# Substitutions in a minibinder against ribonuclease VapC

The target was ribonuclease VapC from Acidobacteriota.

Target sequence: MKIVLDTNVLVAAMIARGVCADLFERVIADHELMLSPHILGEFERVMISKFKFDKARVERSLALFRRVGQIVMPEPLAEPVCRDRDDDAVLALAQSSGADCLVTGDDDLLILGSFRRIPIISPRTFLTFEPLHDAE

Starting binder sequence: GARREIREEFYDLKEDFFDDFMEALKDDKDDSDGKLTEDDGEAFVLAIRALYAAYDDDYDDDYIADFIEKLKNGEITYDRAIELLEEWYERAEQ

In silico complex, binder last:
Amino acid sequence: MKIVLDTNVLVAAMIARGVCADLFERVIADHELMLSPHILGEFERVMISKFKFDKARVERSLALFRRVGQIVMPEPLAEPVCRDRDDDAVLALAQSSGADCLVTGDDDLLILGSFRRIPIISPRTFLTFEPLHDAE
Amino acid sequence: GARREIREEFYDLKEDFFDDFMEALKDDKDDSDGKLTEDDGEAFVLAIRALYAAYDDDYDDDYIADFIEKLKNGEITYDRAIELLEEWYERAEQ
């Protein structure tokens, strides 16, 4: 499947153990991680500006994401959907990449339920409700 | 192979980030100028959300909001919050 992980899921996967780290490993092993320059830029800003992490270490993380994910240049949404433009950028990536789902812990996105028939689900829902394996 | 190498790098980065994060939180506490700004409080909230989501079965924003409110009201000290984050990280683990 083609999976979009929102920025906070990537941050949680990198700085903590548990659900988001397990999710990230499963996506890069068995699925396609869809990324955009916007999500990578947001990750960098959060890690450096809010968490104050070392820039070189954050760049190593971005290099890892670029190695394991597929970078897409999404077209902007035709009209705003969310109050937050960063959320609209994630939706634009999900739409333009042909994502099978968007995984987020953000209630503002989760409350939508879906976008353009793309399910919006929590990290725990993804891990407990995996799509059935199709023939490889 | 490459897949094992990627997984090893992922976990090396995670360990380094968690160590750096906990060091930064301890430095903010010990610094007389290290009072939590609005931006530092936001980073702390994001860290609690990340660790809580990684460790606990429930994605309950009400529980996280209650924890943050208790921290702001002094019902949970900054030292105690650091101890809980370390405990959650260790238990989520390995």

All structures here were modeled, and every effect on binding is a prediction drawn from them, not a measurement.

## 1. Candidate F21E + A92S

F21E + A92S ranked worse than the starting design, which remained the running best. The substitutions put a charge in the binder's first helix and a hydroxyl in its fourth. Neither design could be placed reliably on the target, so no contacts explained the decline.

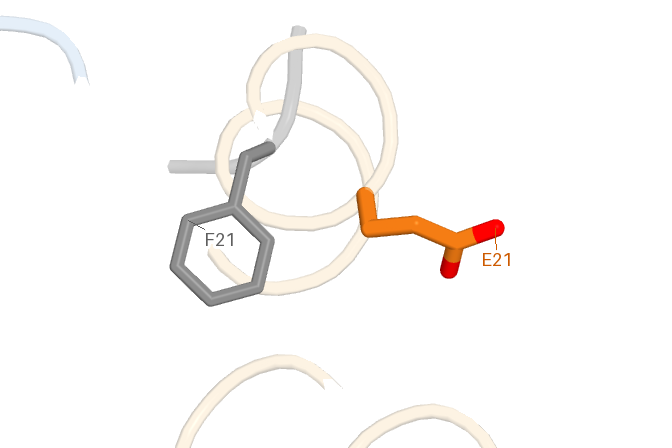
F21E with the old binder laid onto the new pose, old side chain in gray and new in orange; target residues, blue in the close-ups, are too distant to appear here. The close-ups each come from a single predicted structure, whose polar contacts are dashed; the text follows the consensus of the predictions, so the two can differ.

## 2. Candidate Y59L + D61N

With Y59L + D61N the ranking stayed about the same, and the pair was dropped. The binder lost an aromatic ring in a loop and a negative charge in helix 3, and its position on the target remained uncertain.

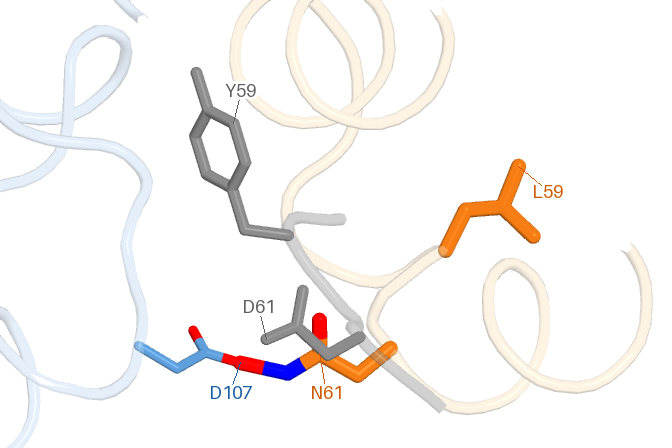
Y59L + D61N with target Asp107, the old binder laid onto the new pose.

## 3. Candidate L13I + D20A

L13I + D20A ranked better and became the running best. The model now settled on a credible pose, with binder Ile13 against target Met14, Arg60, Ser61 and Leu64, and binder Ala20 against target Phe53 and Arg57. Isoleucine plausibly suited the nonpolar methionine and leucine, while alanine avoided holding a charge beside an aromatic ring. Either substitution could have driven the gain.

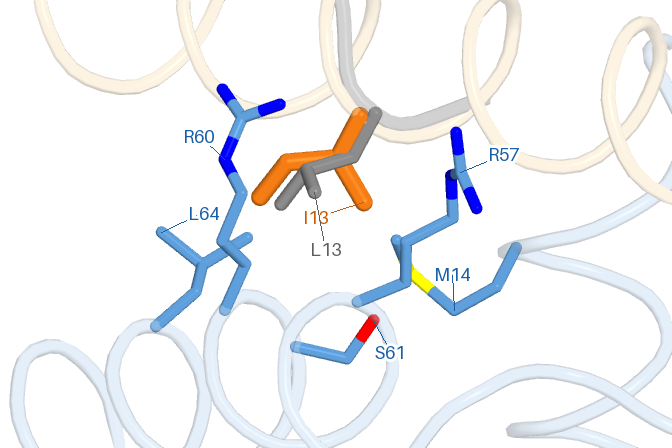
L13I with target Met14, Arg57, Arg60, Ser61 and Leu64.

## 4. Candidate A2V

A2V left the ranking essentially unchanged and was not kept. Binder Ala2 had no consistent contact with the target, and valine only grazed target Arg67, apparently too peripheral a contact to matter.

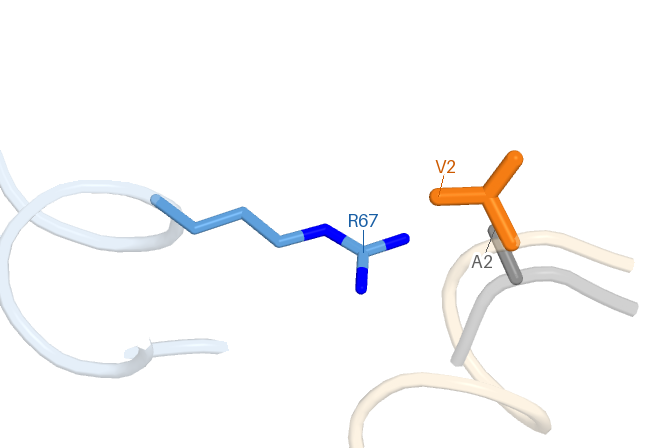
A2V with target Arg67.

## 5. Candidate F17N + L46G

F17N + L46G ranked level with the running best and was set aside. Binder Phe17 had lain against target Met14, Met47, Phe53, Arg57, Val58 and Ser61. The smaller asparagine hydrogen-bonded to the Met14 backbone and touched Ile15 and Phe53. In helix 2, glycine gave up the packing of binder Leu46 on target Lys50 and Phe51. A gain at one position may have offset a loss at the other.

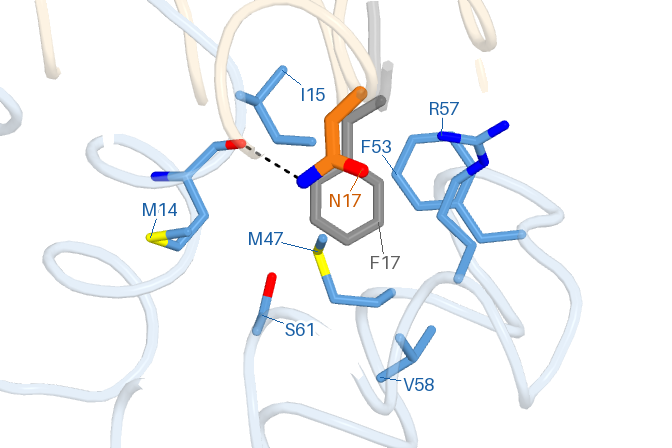
F17N with target Met14, Ile15, Met47, Phe53, Arg57, Val58 and Ser61.

## 6. Candidate R7K + A20E

The pair R7K + A20E ranked worse and was discarded. Binder Arg7 had formed a salt bridge with target Glu25, and binder Ala20 had rested on target Phe53 and Arg57. The candidate had no dependable pose. Returning an acid to position 20 may have undone the earlier gain, although lysine could also have been a poorer partner for Glu25.

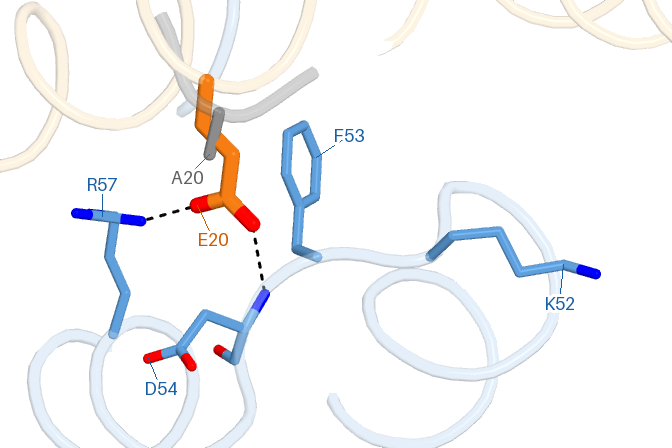
A20E with target Lys52, Phe53, Asp54 and Arg57.

## 7. Candidate D16P + F17W + E42W

D16P + F17W + E42W ranked worse, leaving the running best in place. The substitutions removed the acids that paired binder Asp16 with target Arg57 and binder Glu42 with target Lys50, and enlarged the already well-surrounded binder Phe17. Proline also tends to disrupt a helix. The pose became uncertain, and the causes could not be separated.

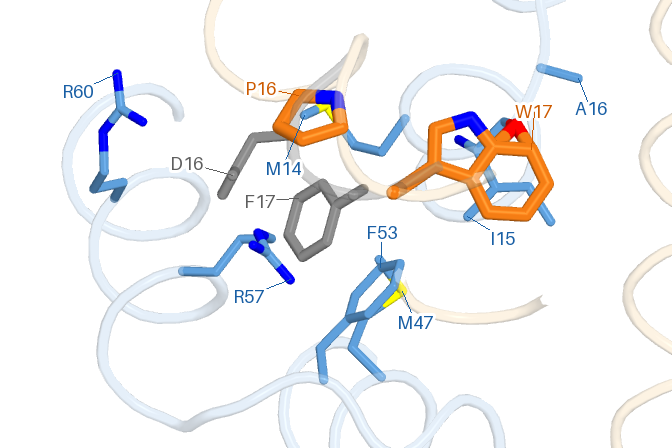
F17W + D16P with target Met14, Ile15, Met47, Phe53, Arg57 and Arg60.

## 8. Candidate K14F + Y89N

K14F + Y89N ranked far worse and was not carried forward. Binder Lys14 had hydrogen-bonded to the backbone of target Ala13 and Ala16, which a phenylalanine side chain cannot do. Binder Tyr89 had covered target Ala16 and Arg17 with a ring that asparagine lacks. Disturbing both contacts with this target loop may explain why no reliable pose remained.

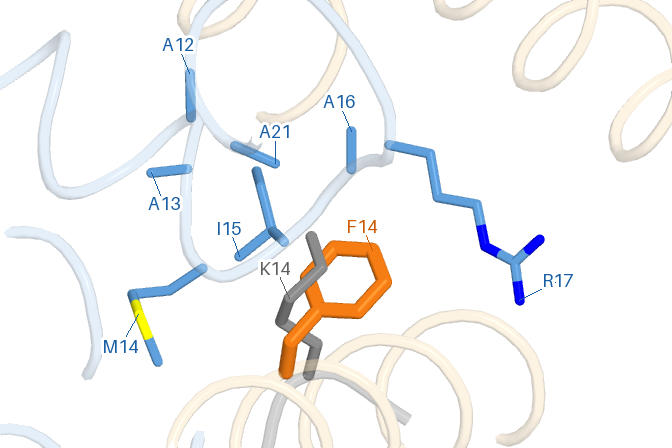
K14F with target Ala13, Met14, Ala16, Arg17 and Ala21.

## 9. Candidate F21I + A92L

No real change in rank came from F21I + A92L, and the running best stood. Binder Phe21 had touched target Phe51 and Phe53, whereas isoleucine held only Phe53. Leucine at binder position 92 lost alanine's contact with target Arg17. The even result suggested that position 21 did not require a ring.

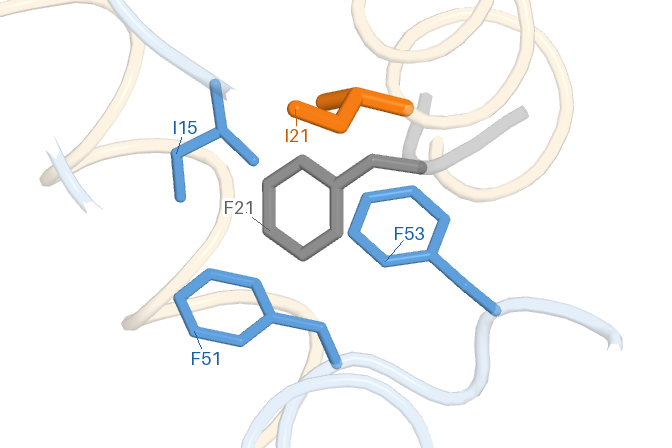
F21I with target Ile15, Phe51 and Phe53.

## 10. Candidate F17N + A54N

F17N + A54N ranked better and took over as the running best. Binder Asn17 again traded phenylalanine's broad packing for a hydrogen bond to the target Met14 backbone and contact with Ile15 and Phe53. Binder Ala54 had bonded to target Val19 from backbone to backbone; asparagine also bonded to that backbone and packed on Gly18 and Val19.

Amide side chains suit exposed backbone groups, a possible reason for the gain, though neither substitution was tested alone. The improvement came even though binder Lys14 lost its hydrogen bonds to the target backbone.

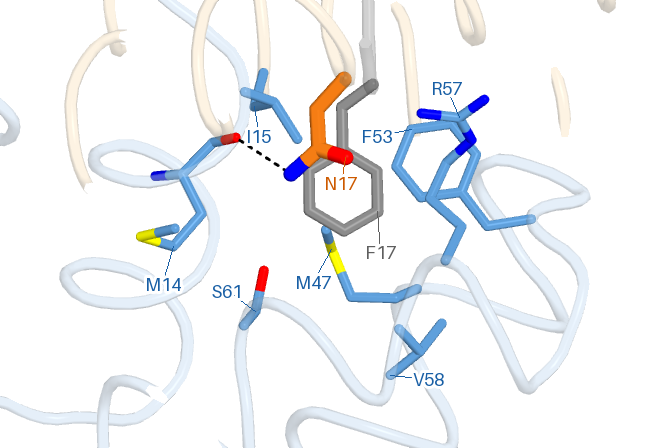
F17N with target Met14, Ile15, Met47, Phe53, Arg57, Val58 and Ser61.

## 11. Candidate A2V + A53M + D56P

The ranking was better with A2V + A53M + D56P, and all three were carried forward. Binder Ala53 had touched target Val19 and bonded through its backbone to Arg124. Methionine instead reached target Cys20, a compatible nonpolar partner. Binder positions 2 and 56 had no persistent target contact before or after, though proline may have stiffened its loop. Since A2V alone had been neutral, the other two were the likelier contributors.

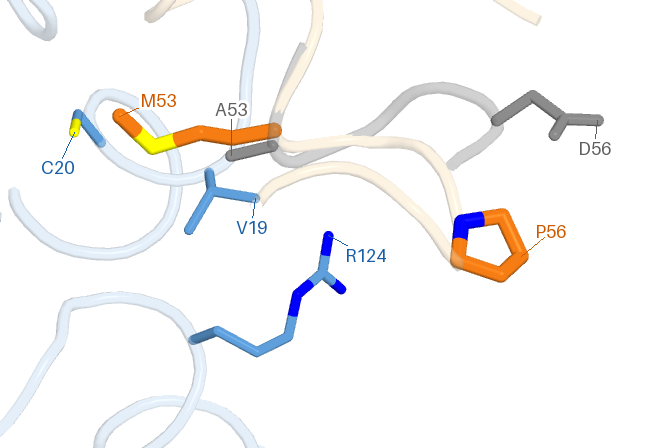
A53M + D56P with target Val19, Cys20 and Arg124.

## 12. Candidate F21T

On its own, F21T ranked worse and was dropped. Binder Phe21 had spanned target Phe51 and Phe53, but threonine reached only Phe51, and binder Glu93 lost a salt bridge with target Arg17. New hydrogen bonds from binder Asn17 and Asn54 did not compensate. Given that isoleucine had been tolerated, threonine was probably too small or too polar for this aromatic patch.

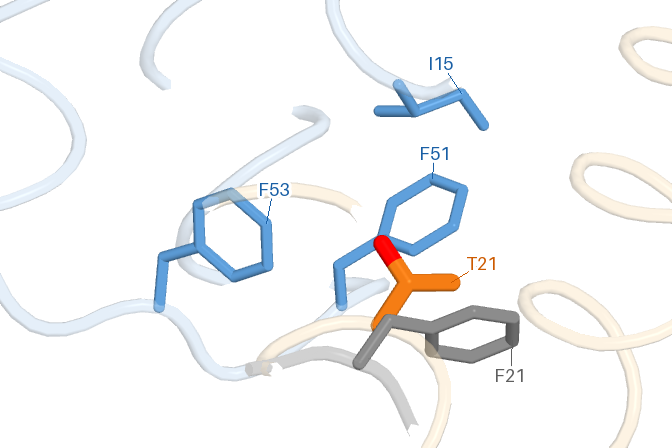
F21T with target Ile15, Phe51 and Phe53.

## 13. Candidate F18L

F18L also ranked worse and was not kept. Phenylalanine and leucine at binder position 18 both only brushed target Ile15, so the contacts did not account for the result. The ring may have supported the binder's own fold.

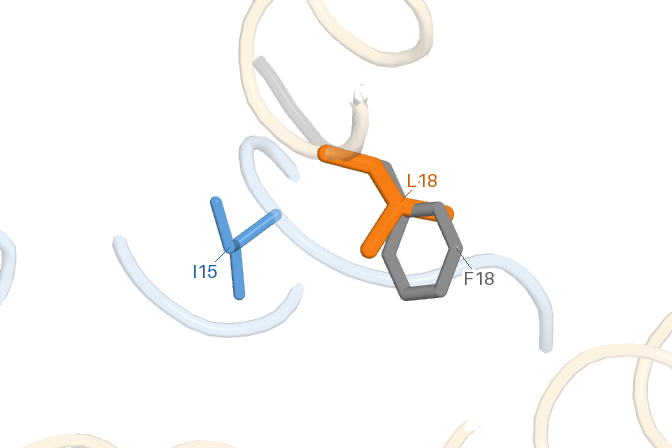
F18L with target Ile15.

## 14. Candidate A50V

A worse ranking followed A50V, so the alanine stayed. Both side chains at binder position 50 packed on target Ala12. With valine, binder Asn54 and Tyr55 gained contacts with target Arg17, while binder Ala43 lost target Phe51. The branched side chain may have shifted helix 2 at a spot with little spare room.

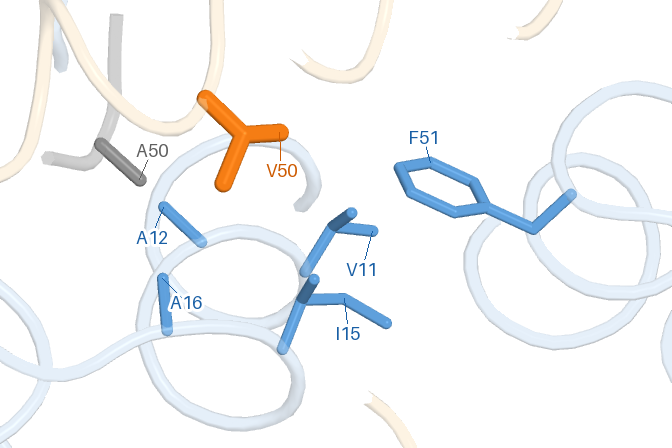
A50V with target Val11, Ala12, Ile15, Ala16 and Phe51.

## 15. Candidate E9L + K14Y

E9L + K14Y ranked far worse than the running best and was discarded. Binder Glu9 had formed a salt bridge with target Arg67, whereas leucine only skimmed Leu64 and Arg67. Binder Lys14 had packed on target Met14, Ala16 and Ala21, close to the like-charged Arg17. Tyrosine removed that repulsion, packed on Ala16 and Arg17 and bonded to the Arg17 backbone, but lost Met14 and Ala21.

Both candidates with a ring at position 14 fell sharply, hinting at a poor fit, although each carried a second substitution that could have been responsible.

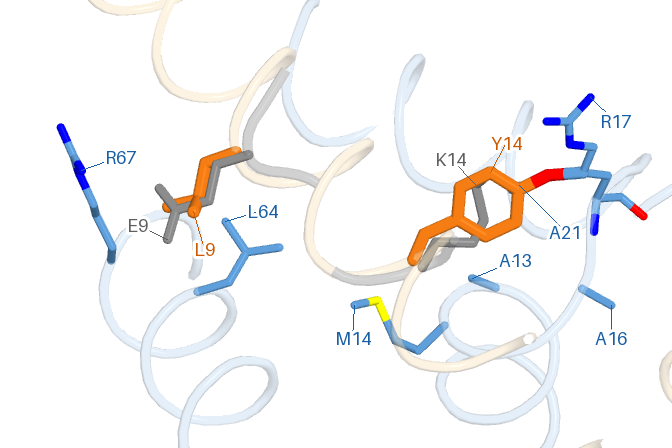
K14Y + E9L with target Met14, Ala16, Arg17, Ala21, Leu64 and Arg67.

## 16. Candidate D40Q

D40Q ranked better and became the running best. Neither residue at binder position 40 held a steady target contact, so the effect was presumably indirect. Glutamine favors helices more than aspartate does and removed a charge from an acidic stretch. Elsewhere, binder Glu9 gained packing on target Leu64 and binder Phe10 on target Glu25. Binder Lys14 moved away from target Arg17 and regained its bond to the target Ala13 backbone.

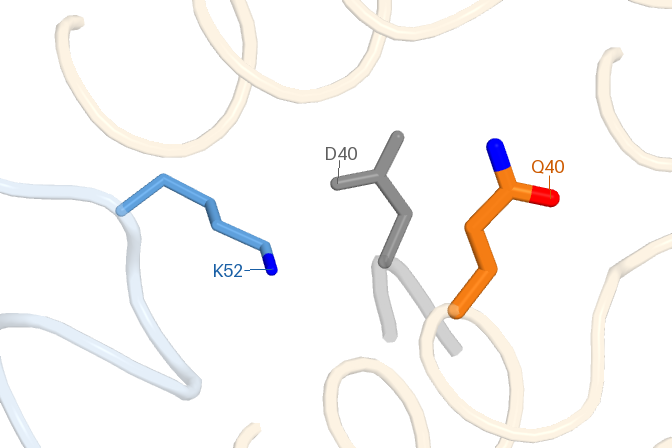
D40Q with target Lys52.

## 17. Candidate A24L + D39F

The candidate with A24L + D39F ranked far worse and went no further. Leucine at binder position 24 kept alanine's contact with target Lys52 and added Phe53. Phenylalanine at binder position 39 packed on target Phe51 and Lys52, but gave up aspartate's salt bridges with Lys50 and Lys52. Binder Phe10 and Tyr11 also lost their packing on target Glu25. The lost charge pairing was a plausible cause, though crowding by leucine could not be excluded.

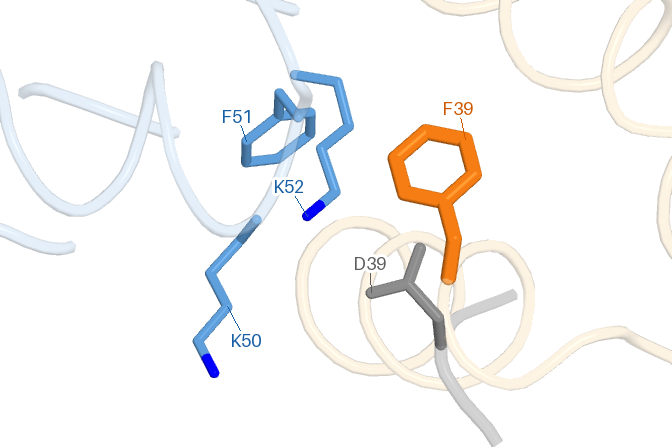
D39F with target Lys50, Phe51 and Lys52, the old binder laid onto the new pose.

## 18. Candidate F21I + Y89F

F21I + Y89F ranked better and was kept. Binder Ile21 retained phenylalanine's contacts with target Phe51 and Phe53 and added Ile15, while binder Ala20 regained target Phe53. Binder Phe89 lay on target Ala16 as tyrosine had, now without a hydroxyl. Both substitutions suited nonpolar surfaces, but the credit remained unassigned: F21I had made no difference with a different partner in an earlier background.

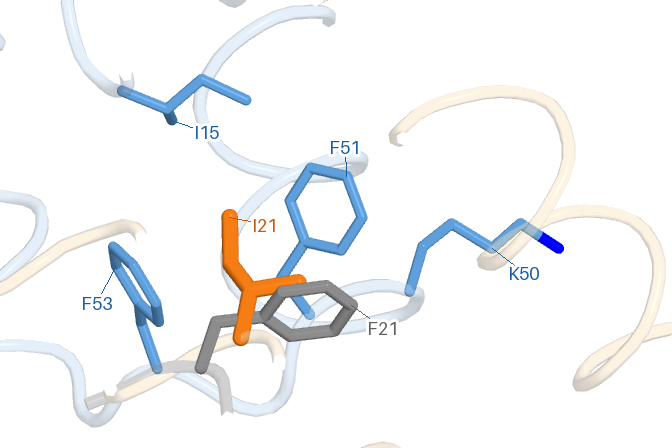
F21I with target Ile15, Lys50, Phe51 and Phe53.

## What the predictions favored

Candidate 18 was the best overall. It ranked far better than the starting design and had a confidently modeled interface, carrying A2V + L13I + F17N + D20A + F21I + D40Q + A53M + A54N + D56P + Y89F.

Final binder sequence: GVRREIREEFYDIKEDNFDAIMEALKDDKDDSDGKLTEDQGEAFVLAIRALYMNYPDDYDDDYIADFIEKLKNGEITYDRAIELLEEWFERAEQ

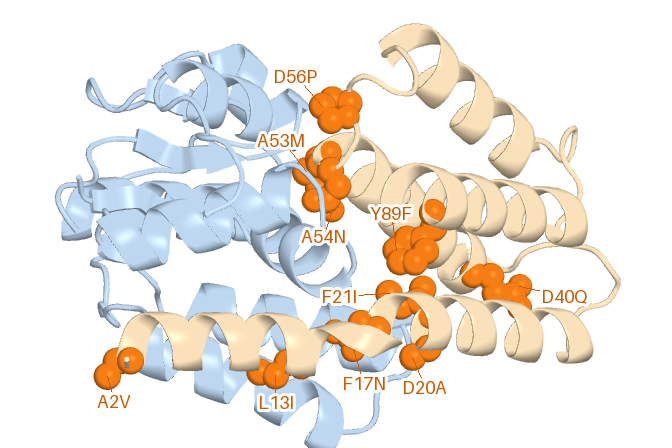
The final complex, with the target in pale blue, the binder in pale orange and side chains that differ from the start as orange spheres.

The predictions favored nonpolar side chains along one face of the binder's first helix. Binder Phe10 and Ile13 covered target Met14 and Leu64, a small Ala20 met target Phe53, and Ile21 lay against target Ile15, Phe51 and Phe53. In helix 2, binder Ala43, Leu46 and Ala47 also lined target Phe51, Ala50 sat against target Ala12, and the longer Met53 reached target Cys20. Binder Phe89 supplied a ring over target Ala16.

The target backbone from Ala12 to Cys20 was met by hydrogen-bonding side chains, chiefly binder Lys14, Asn17 and Asn54. Around these contacts, the favored design paired opposite charges: binder Arg7 with target Glu25, and binder Glu9, Asp12 and Asp57 with target Arg67, Arg60 and Arg124, respectively. Binder Asp39 and Glu42 both paired with target Lys50.

Single substitutions argued against threonine at binder position 21, leucine at 18 and valine at 50, and for glutamine over aspartate at 40. Combined substitutions suggested, less firmly, avoiding an acid at 20, a ring at 14, proline at 16, and hydrophobic replacements for the acids at 9, 39 and 42.